The surface this binder covers belongs to a transcription elongation factor from a Thermoproteota archaeon. It joins a helix rich in acidic residues and tyrosines to neighbouring loops that carry both charged and hydrophobic side chains.

The target sequence, possibly one domain of the protein: MRSSNLGIKMGRRRRMRRVVRRTIKPEMFRCPACHHNSIIIDLNRKENKADVRCLECSLHEVLEIDPEEEDVDVYTRFYDAYYE

The starting design, a 94-residue minibinder: SLARMIARVFRRAGLRHLMRLPPEPPSRGALEARARARRRLERFLARESSPRIRRNAKMVLAFMRQYVRPGEAEAILTRFIESRRLLEDVARLQ

In silico complex, binder last:
């Protein structure tokens, strides 16, 4: 199964202004350490890994994932493990 | 933005008073409550086929981890999954 999105992408052309207008923003989650809404989860499905990192406090962890896991599934496992 | 969307749904459901500061380190009772909420979600997902509704239920649980104490999370999750309309409201606020 491949992603079937349109993949809307704005090329950069000329002028000082380059615009990527409408992109899918990643969901950001609350960091259990610093409590900012700054956790980003990047899924690498080729390697079955997720990169969990906080943009504010440098919290960082790599987790193995199952093929059906979404970012929210990874976050929930990460959060629960953080408080163990 | 997800936090704002879910907070808006909580306001309409009369649950805003349950939003709190980040949880304290878990006690044994808190760990048991987390496990019950997870099992409740799993039972719901076993019979729900809509990818959008399934993701929203997962997002509600994730939101509760972020803002709601574990002892309250199961009751809130139950209210969301018993009222599919609340789960659809989460989806519409995007």
């Amino acid at each position: 199964m491949r992603s079937s999105n349109l993949g809307i992408k704005m090329g950069r052309r000329r002028r000082m202004r380059r615009v990527v207008r409408r992109t899918i923003k990643p969901e950001m989650f609350r960091c259990p350490a610093c409590h900012h809404n700054s956790i980003i989860i990047d899924l690498n499905r080729k390697e079955n890994k997720a990169d969990v990192r906080c943009l504010e406090c440098s919290l960082h962890e790599v987790l193995e994932i199952d093929p059906e896991e979404e970012d929210v599934d990874v976050y929930t496992r990460f959060y629960d493990a953080y408080y163990e | 933005s997800l936090a704002r969307m879910i907070a808006r749904v909580f306001r309409r459901a009369g649950l805003r008073h349950l939003m709190r500061l980040p949880p304290e380190p878990p006690s044994r009772g808190a760990l048991e409550a987390r496990a019950r909420a997870r099992r409740r979600l799993e039972r719901f997902l076993a019979r729900e086929s809509s990818p959008r509704i399934r993701r929203n239920a997962k997002m509600v649980l994730a939101f509760m981890r972020q803002y709601v104490r574990p002892g309250e999370a199961e009751a809130i999750l139950t209210r969301f999954i018993e009222s599919r309309r609340l789960l659809e409201d989460v989806a519409r606020l995007q």

All complexes here are modelled, and every effect on binding is computed from those models rather than measured. At the start, the binder meets the target mainly through helix 3. Each mutant is made from the working design, meaning the best so far, and compared with it. Only mutations that improve on it are carried forward.

## Mutant 1: M59I

What does M59I do in the binder's helix 3? Predicted affinity is lower. Met59 rests against the target's Glu27, Phe29 and Val72, whereas the isoleucine mutant has no reliable placement on the target. Both side chains are hydrophobic, so shape probably matters: a shorter, branched one may not span this patch.

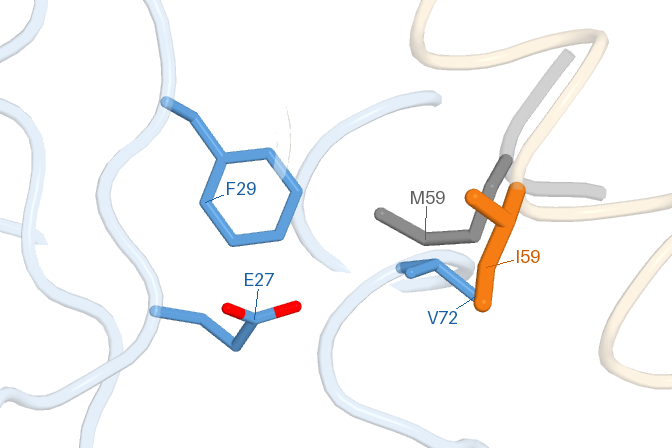
M59I, with the old side chain in gray, the new one in orange, and target residues Glu27, Phe29 and Val72 in blue. Throughout, dashed lines are the polar contacts of just the one model drawn; the text follows the consensus of the predictions, so the two can differ.

## Mutant 2: A3L

How does A3L, in helix 1, fare? It gives higher predicted affinity and joins the working design. Ala3 has no consistent contact, while Leu3 lies against the target's Phe29 and makes a backbone hydrogen bond to its Glu27. The longer side chain plausibly covers an aromatic surface that alanine cannot reach.

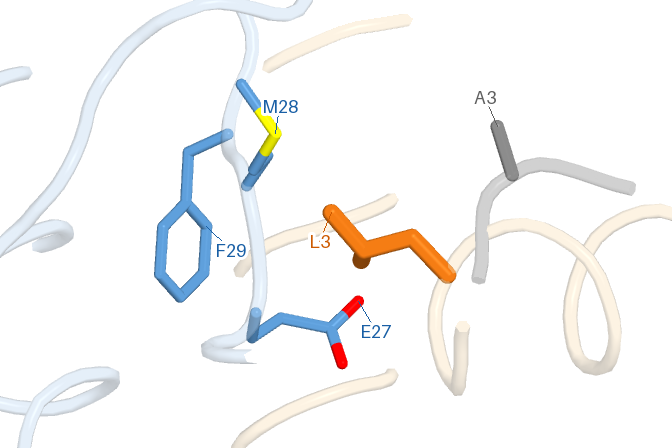
A3L beside the target's Glu27, Met28 and Phe29.

## Mutant 3: M64A/Q66M

What follows from M64A/Q66M in helix 3? Predicted affinity is much higher, and both mutations are kept. Binder position 64 has no lasting target contact before or after. Met66 retains glutamine's contacts with the target's Arg30 and Tyr75, giving up a hydrogen bond to the Arg30 backbone but reaching Phe29. Added hydrophobic burial is a likely benefit, though this pair cannot apportion the credit.

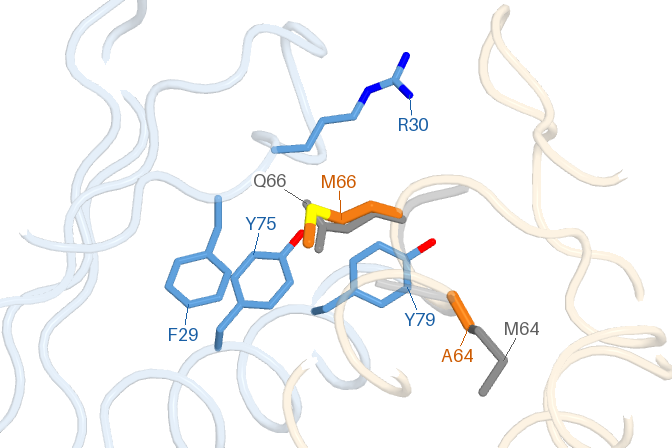
M64A/Q66M with target residues Phe29, Arg30, Tyr75 and Tyr79.

## Mutant 4: L2A

What is the effect of L2A in helix 1? Predicted affinity is higher, so Ala2 stays. Either residue hydrogen-bonds through its backbone to the target's Glu27, which needs no large side chain. Elsewhere, binder Pro26 leaves target Tyr83. These contacts do not explain the gain.

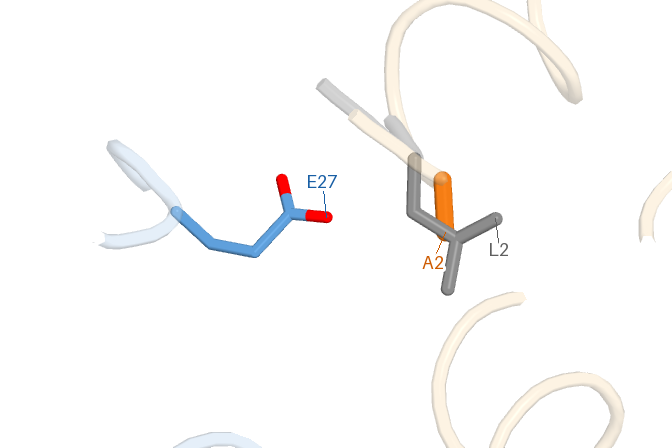
L2A next to the target's Glu27.

## Mutant 5: R65H

How does the design respond to R65H in helix 3? The result is much lower predicted affinity. Arg65 forms a salt bridge with target Asp80 and both leans on and hydrogen-bonds to target Tyr79. Histidine only grazes these residues and Thr76, probably because it is shorter and mostly uncharged. Binder Leu3 also loses target Phe29, although binder Pro26 and Arg34 now reach target Tyr83 and Tyr79, respectively.

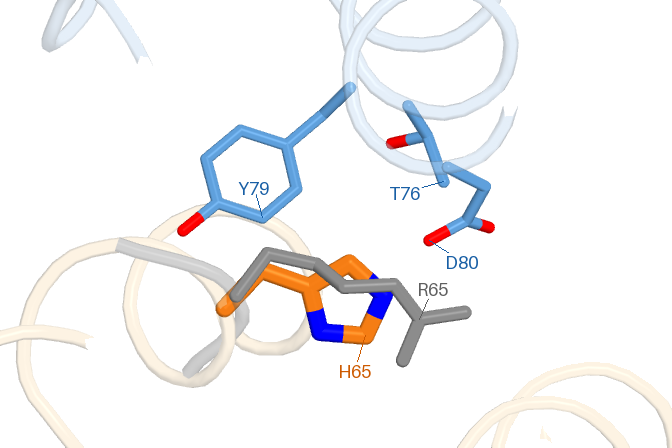
R65H with the target's Thr76, Tyr79 and Asp80.

## Mutant 6: R38N

What happens with R38N in helix 2? Predicted affinity is far lower. Arg38 also forms a salt bridge with target Asp80, while the short, neutral asparagine finds no stable partner. Binder Met66 loses its backbone hydrogen bond to target Arg30, and binder Pro26 regains target Tyr83. Pairing with Asp80 from helix 2 appears valuable even with Arg65 present.

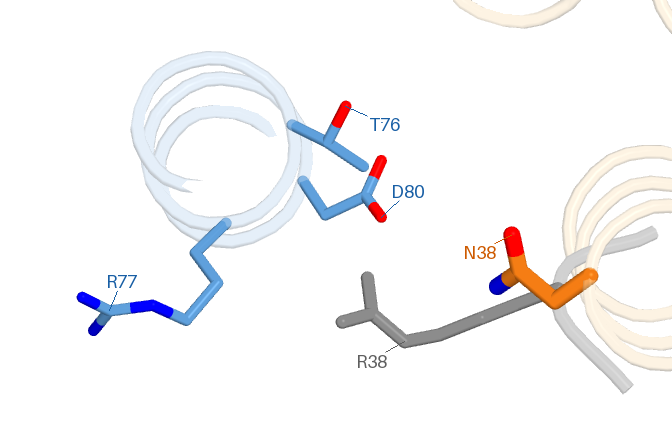
R38N near target residues Thr76, Arg77 and Asp80.

## Mutant 7: L3R/L21A

What comes of L3R/L21A, in helix 1 and the following loop? This pair has much lower predicted affinity. In the working design, Leu3 sits against target Glu27 and Phe29, and the Leu21 backbone hydrogen-bonds to target Arg30. The mutant yields no trustworthy complex. Arginine may suit Phe29 poorly, or alanine may loosen the loop, but the effects cannot be separated.

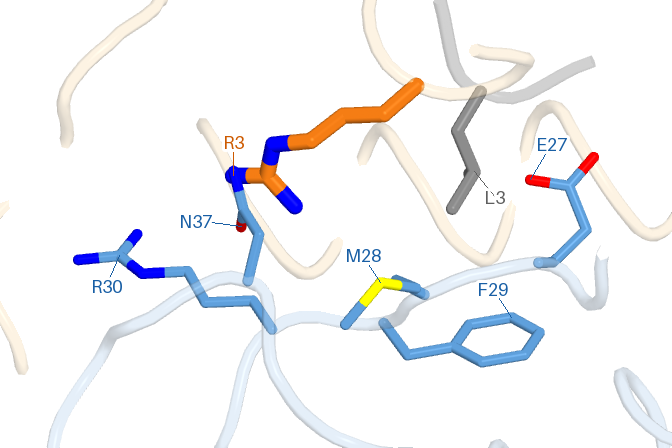
L3R, laid onto the earlier design's pose, with the target's Glu27, Met28, Phe29, Arg30 and Asn37.

## Mutant 8: M66Q

What if M66Q restores the original residue in helix 3? Predicted affinity ends up much lower. Glutamine recovers its hydrogen bond to the backbone of target Arg30 but misses Phe29. The binder's Leu3, Ala62 and Arg65 also lose their packing against target Phe29, Tyr75 and Tyr79, respectively. With Ala64 unchanged, this isolates the value of Met66, whose hydrophobic fit seems to outweigh an extra hydrogen bond.

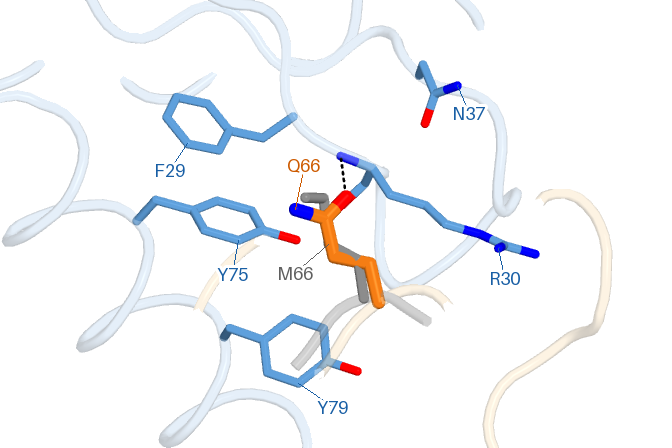
M66Q among target residues Phe29, Arg30, Asn37, Tyr75 and Tyr79.

## Mutant 9: R38E

How does R38E in helix 2 turn out? Its predicted affinity is far lower. Arg38 pairs with target Asp80, but with glutamate the binder cannot be placed reliably. Like charges would be expected to repel here, and the asparagine result also suggests a need for a long, positive side chain.

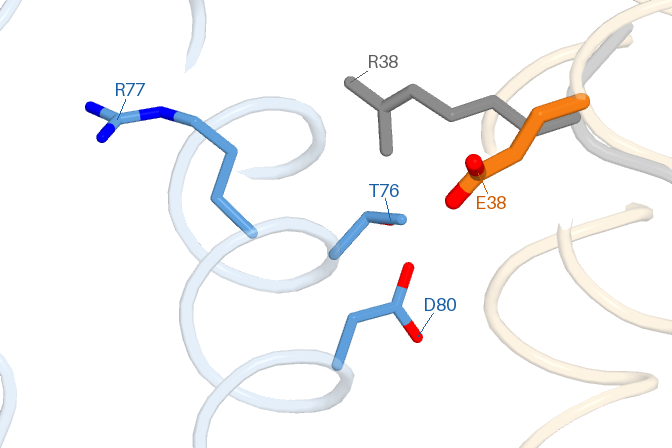
R38E, overlaid on the earlier design's pose, with target Thr76, Arg77 and Asp80.

## Mutant 10: K58E

What does K58E bring to helix 3? It brings much lower predicted affinity. Lys58 forms salt bridges with the target's Glu70 and Asp73 and lies along its Val72 and Asp73. No convincing bound arrangement emerges for the mutant, probably because glutamate turns attraction to this acidic patch into repulsion.

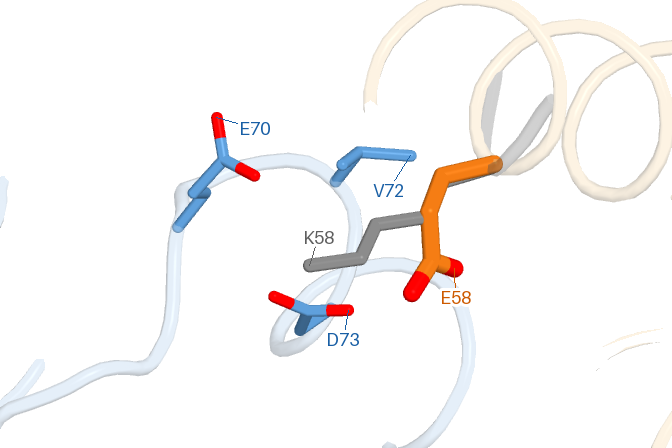
K58E, set onto the earlier design's pose, beside target Glu70, Val72 and Asp73.

## Mutant 11: R55W/R65E

Where does R55W/R65E, in helix 3, lead? Predicted affinity is far lower. The pair removes Arg55, which forms salt bridges with target Glu70 and Asp71, and Arg65, which pairs with target Asp80. How the mutant would sit is uncertain. Neither bulky tryptophan nor negative glutamate complements those acids, though either mutation could dominate the loss.

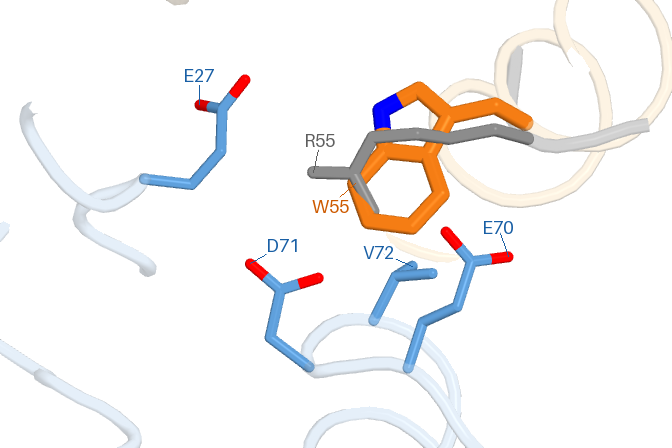
R55W, laid onto the earlier design's pose, with target Glu27, Glu70, Asp71 and Val72.

## Mutant 12: R65Q

What about R65Q in helix 3? Predicted affinity comes out lower. Glutamine stays against target Tyr79 and hydrogen-bonds to Tyr75, but lacks the salt bridge to Asp80. The binder shifts, bringing its Pro22, Pro23 and Pro25 to target Arg30, His36 and His35. Meanwhile, its Leu3 and Met59 part from target Phe29 and Glu27, and its Lys58 no longer pairs with Glu70. Every replacement tried for Arg65 gives up a dependable positive charge, a plausible common cause.

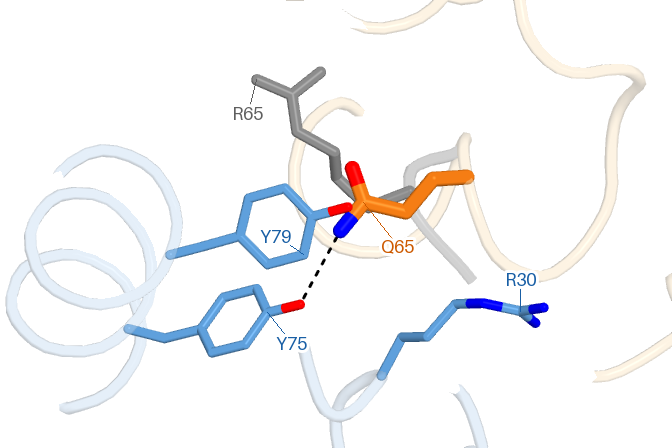
R65Q, with the old binder laid onto the new pose, near target Arg30, Tyr75 and Tyr79.

## Mutant 13: L21K/R55I

How does L21K/R55I, in the loop and helix 3, compare? It has much lower predicted affinity. Beforehand, the Leu21 backbone bonds to target Arg30, and Arg55 pairs with target Glu70 and Asp71. Afterwards, the complex is too uncertain to read. Isoleucine cannot form salt bridges, and lysine may be unwelcome near Arg30, but neither mutation is tested alone.

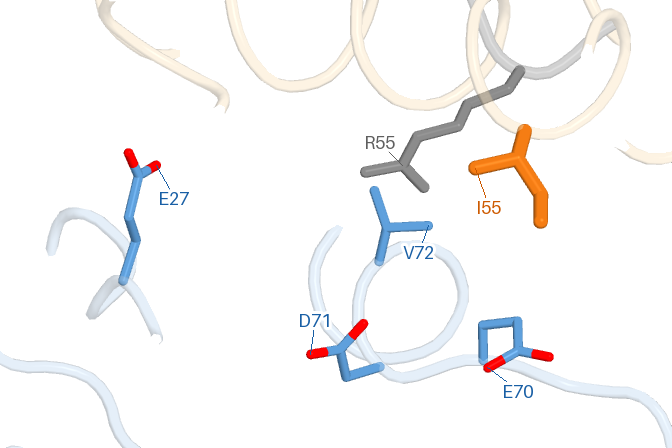
R55I with the target's Glu27, Glu70, Asp71 and Val72.

## Mutant 14: R20V

What does R20V do in the loop after helix 1? Predicted affinity is essentially unchanged, and the working design keeps Arg20. That arginine only brushes the target's Arg30 and Tyr79, and valine makes no persistent contact, so there seems little to lose. Binder Pro26 regains target Tyr83 without evident benefit.

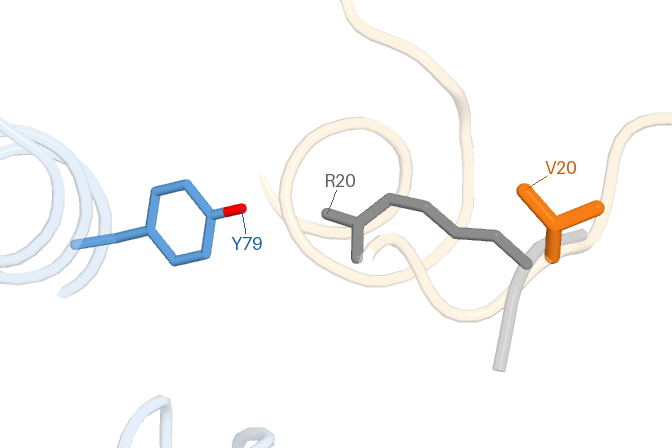
R20V and the target's Tyr79.

## Mutant 15: E24K

And how does E24K fare in the same loop? Much lower predicted affinity results. Glu24 makes only glancing contact with target Tyr83, lysine has no regular partner, and binder Pro26 picks up Tyr83. These small changes do not account for so large a loss.

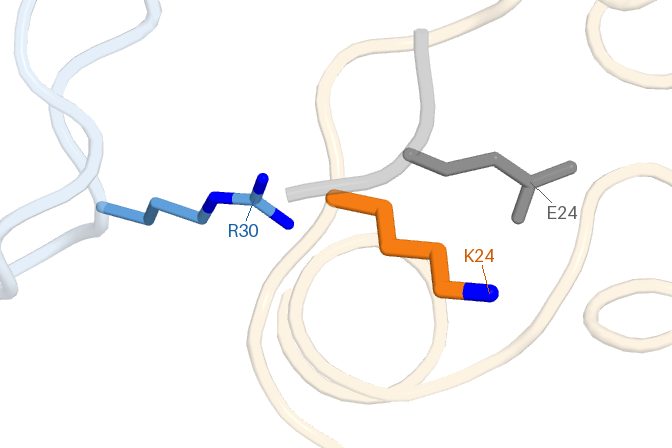
E24K, with the old binder overlaid on the new pose, and target Arg30.

## Mutant 16: P23N/Y67Q

What results from P23N/Y67Q, in the loop and helix 3? Predicted affinity is far lower. Pro23 rests on target His35, a contact asparagine lacks. Tyr67 lies against target Arg30 and hydrogen-bonds to Asn37, whereas glutamine merely skims Arg30. Losing either ring could cost packing, and their shares remain unresolved.

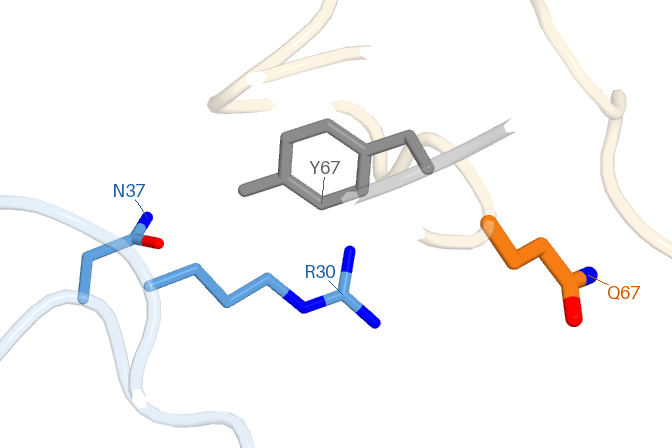
Y67Q beside the target's Arg30 and Asn37.

## What this target wants

The best design overall is mutant 4, carrying L2A/A3L/M64A/Q66M, with much higher predicted affinity than the start and a confidently modelled interface.

Its sequence: SALRMIARVFRRAGLRHLMRLPPEPPSRGALEARARARRRLERFLARESSPRIRRNAKMVLAFARMYVRPGEAEAILTRFIESRRLLEDVARLQ

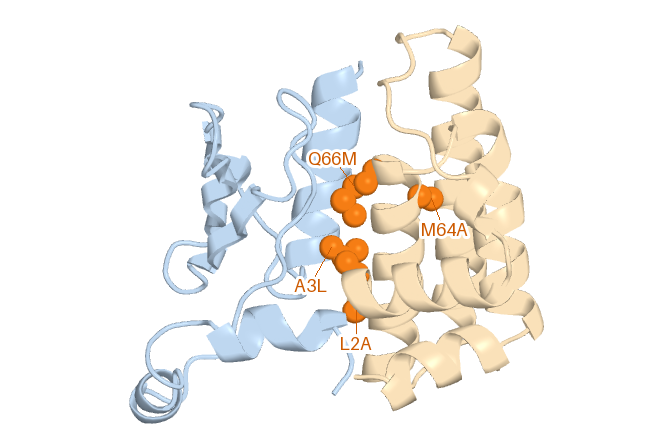
The final complex, with the target in pale blue, the binder in pale orange, and side chains that differ from the start as orange spheres.

The predictions favor long, positive side chains facing the target's acids: binder Arg55 at Glu70 and Asp71, Lys58 at Glu70 and Asp73, and both Arg38 and Arg65 at Asp80. Single mutations support positions 38, 58 and 65, while the case for Arg55 rests on paired mutations.

They also favor hydrophobic cover around the target's Phe29, supplied by binder Leu3, Met59 and Met66, with the flexible methionines extending to target Val72 and Tyr75. Nearby, binder Pro23 and Tyr67 seem worth retaining against target His35 and Arg30, though they are only tested together. Alanine suffices at binder positions 2 and 64.

The changes to avoid, by these predictions, are neutralizing or reversing those positive charges, putting branched isoleucine at position 59, and returning polar glutamine to position 66. Sparse contact does not guarantee freedom to mutate: the binder's loop tolerates R20V, yet E24K gives much lower predicted affinity.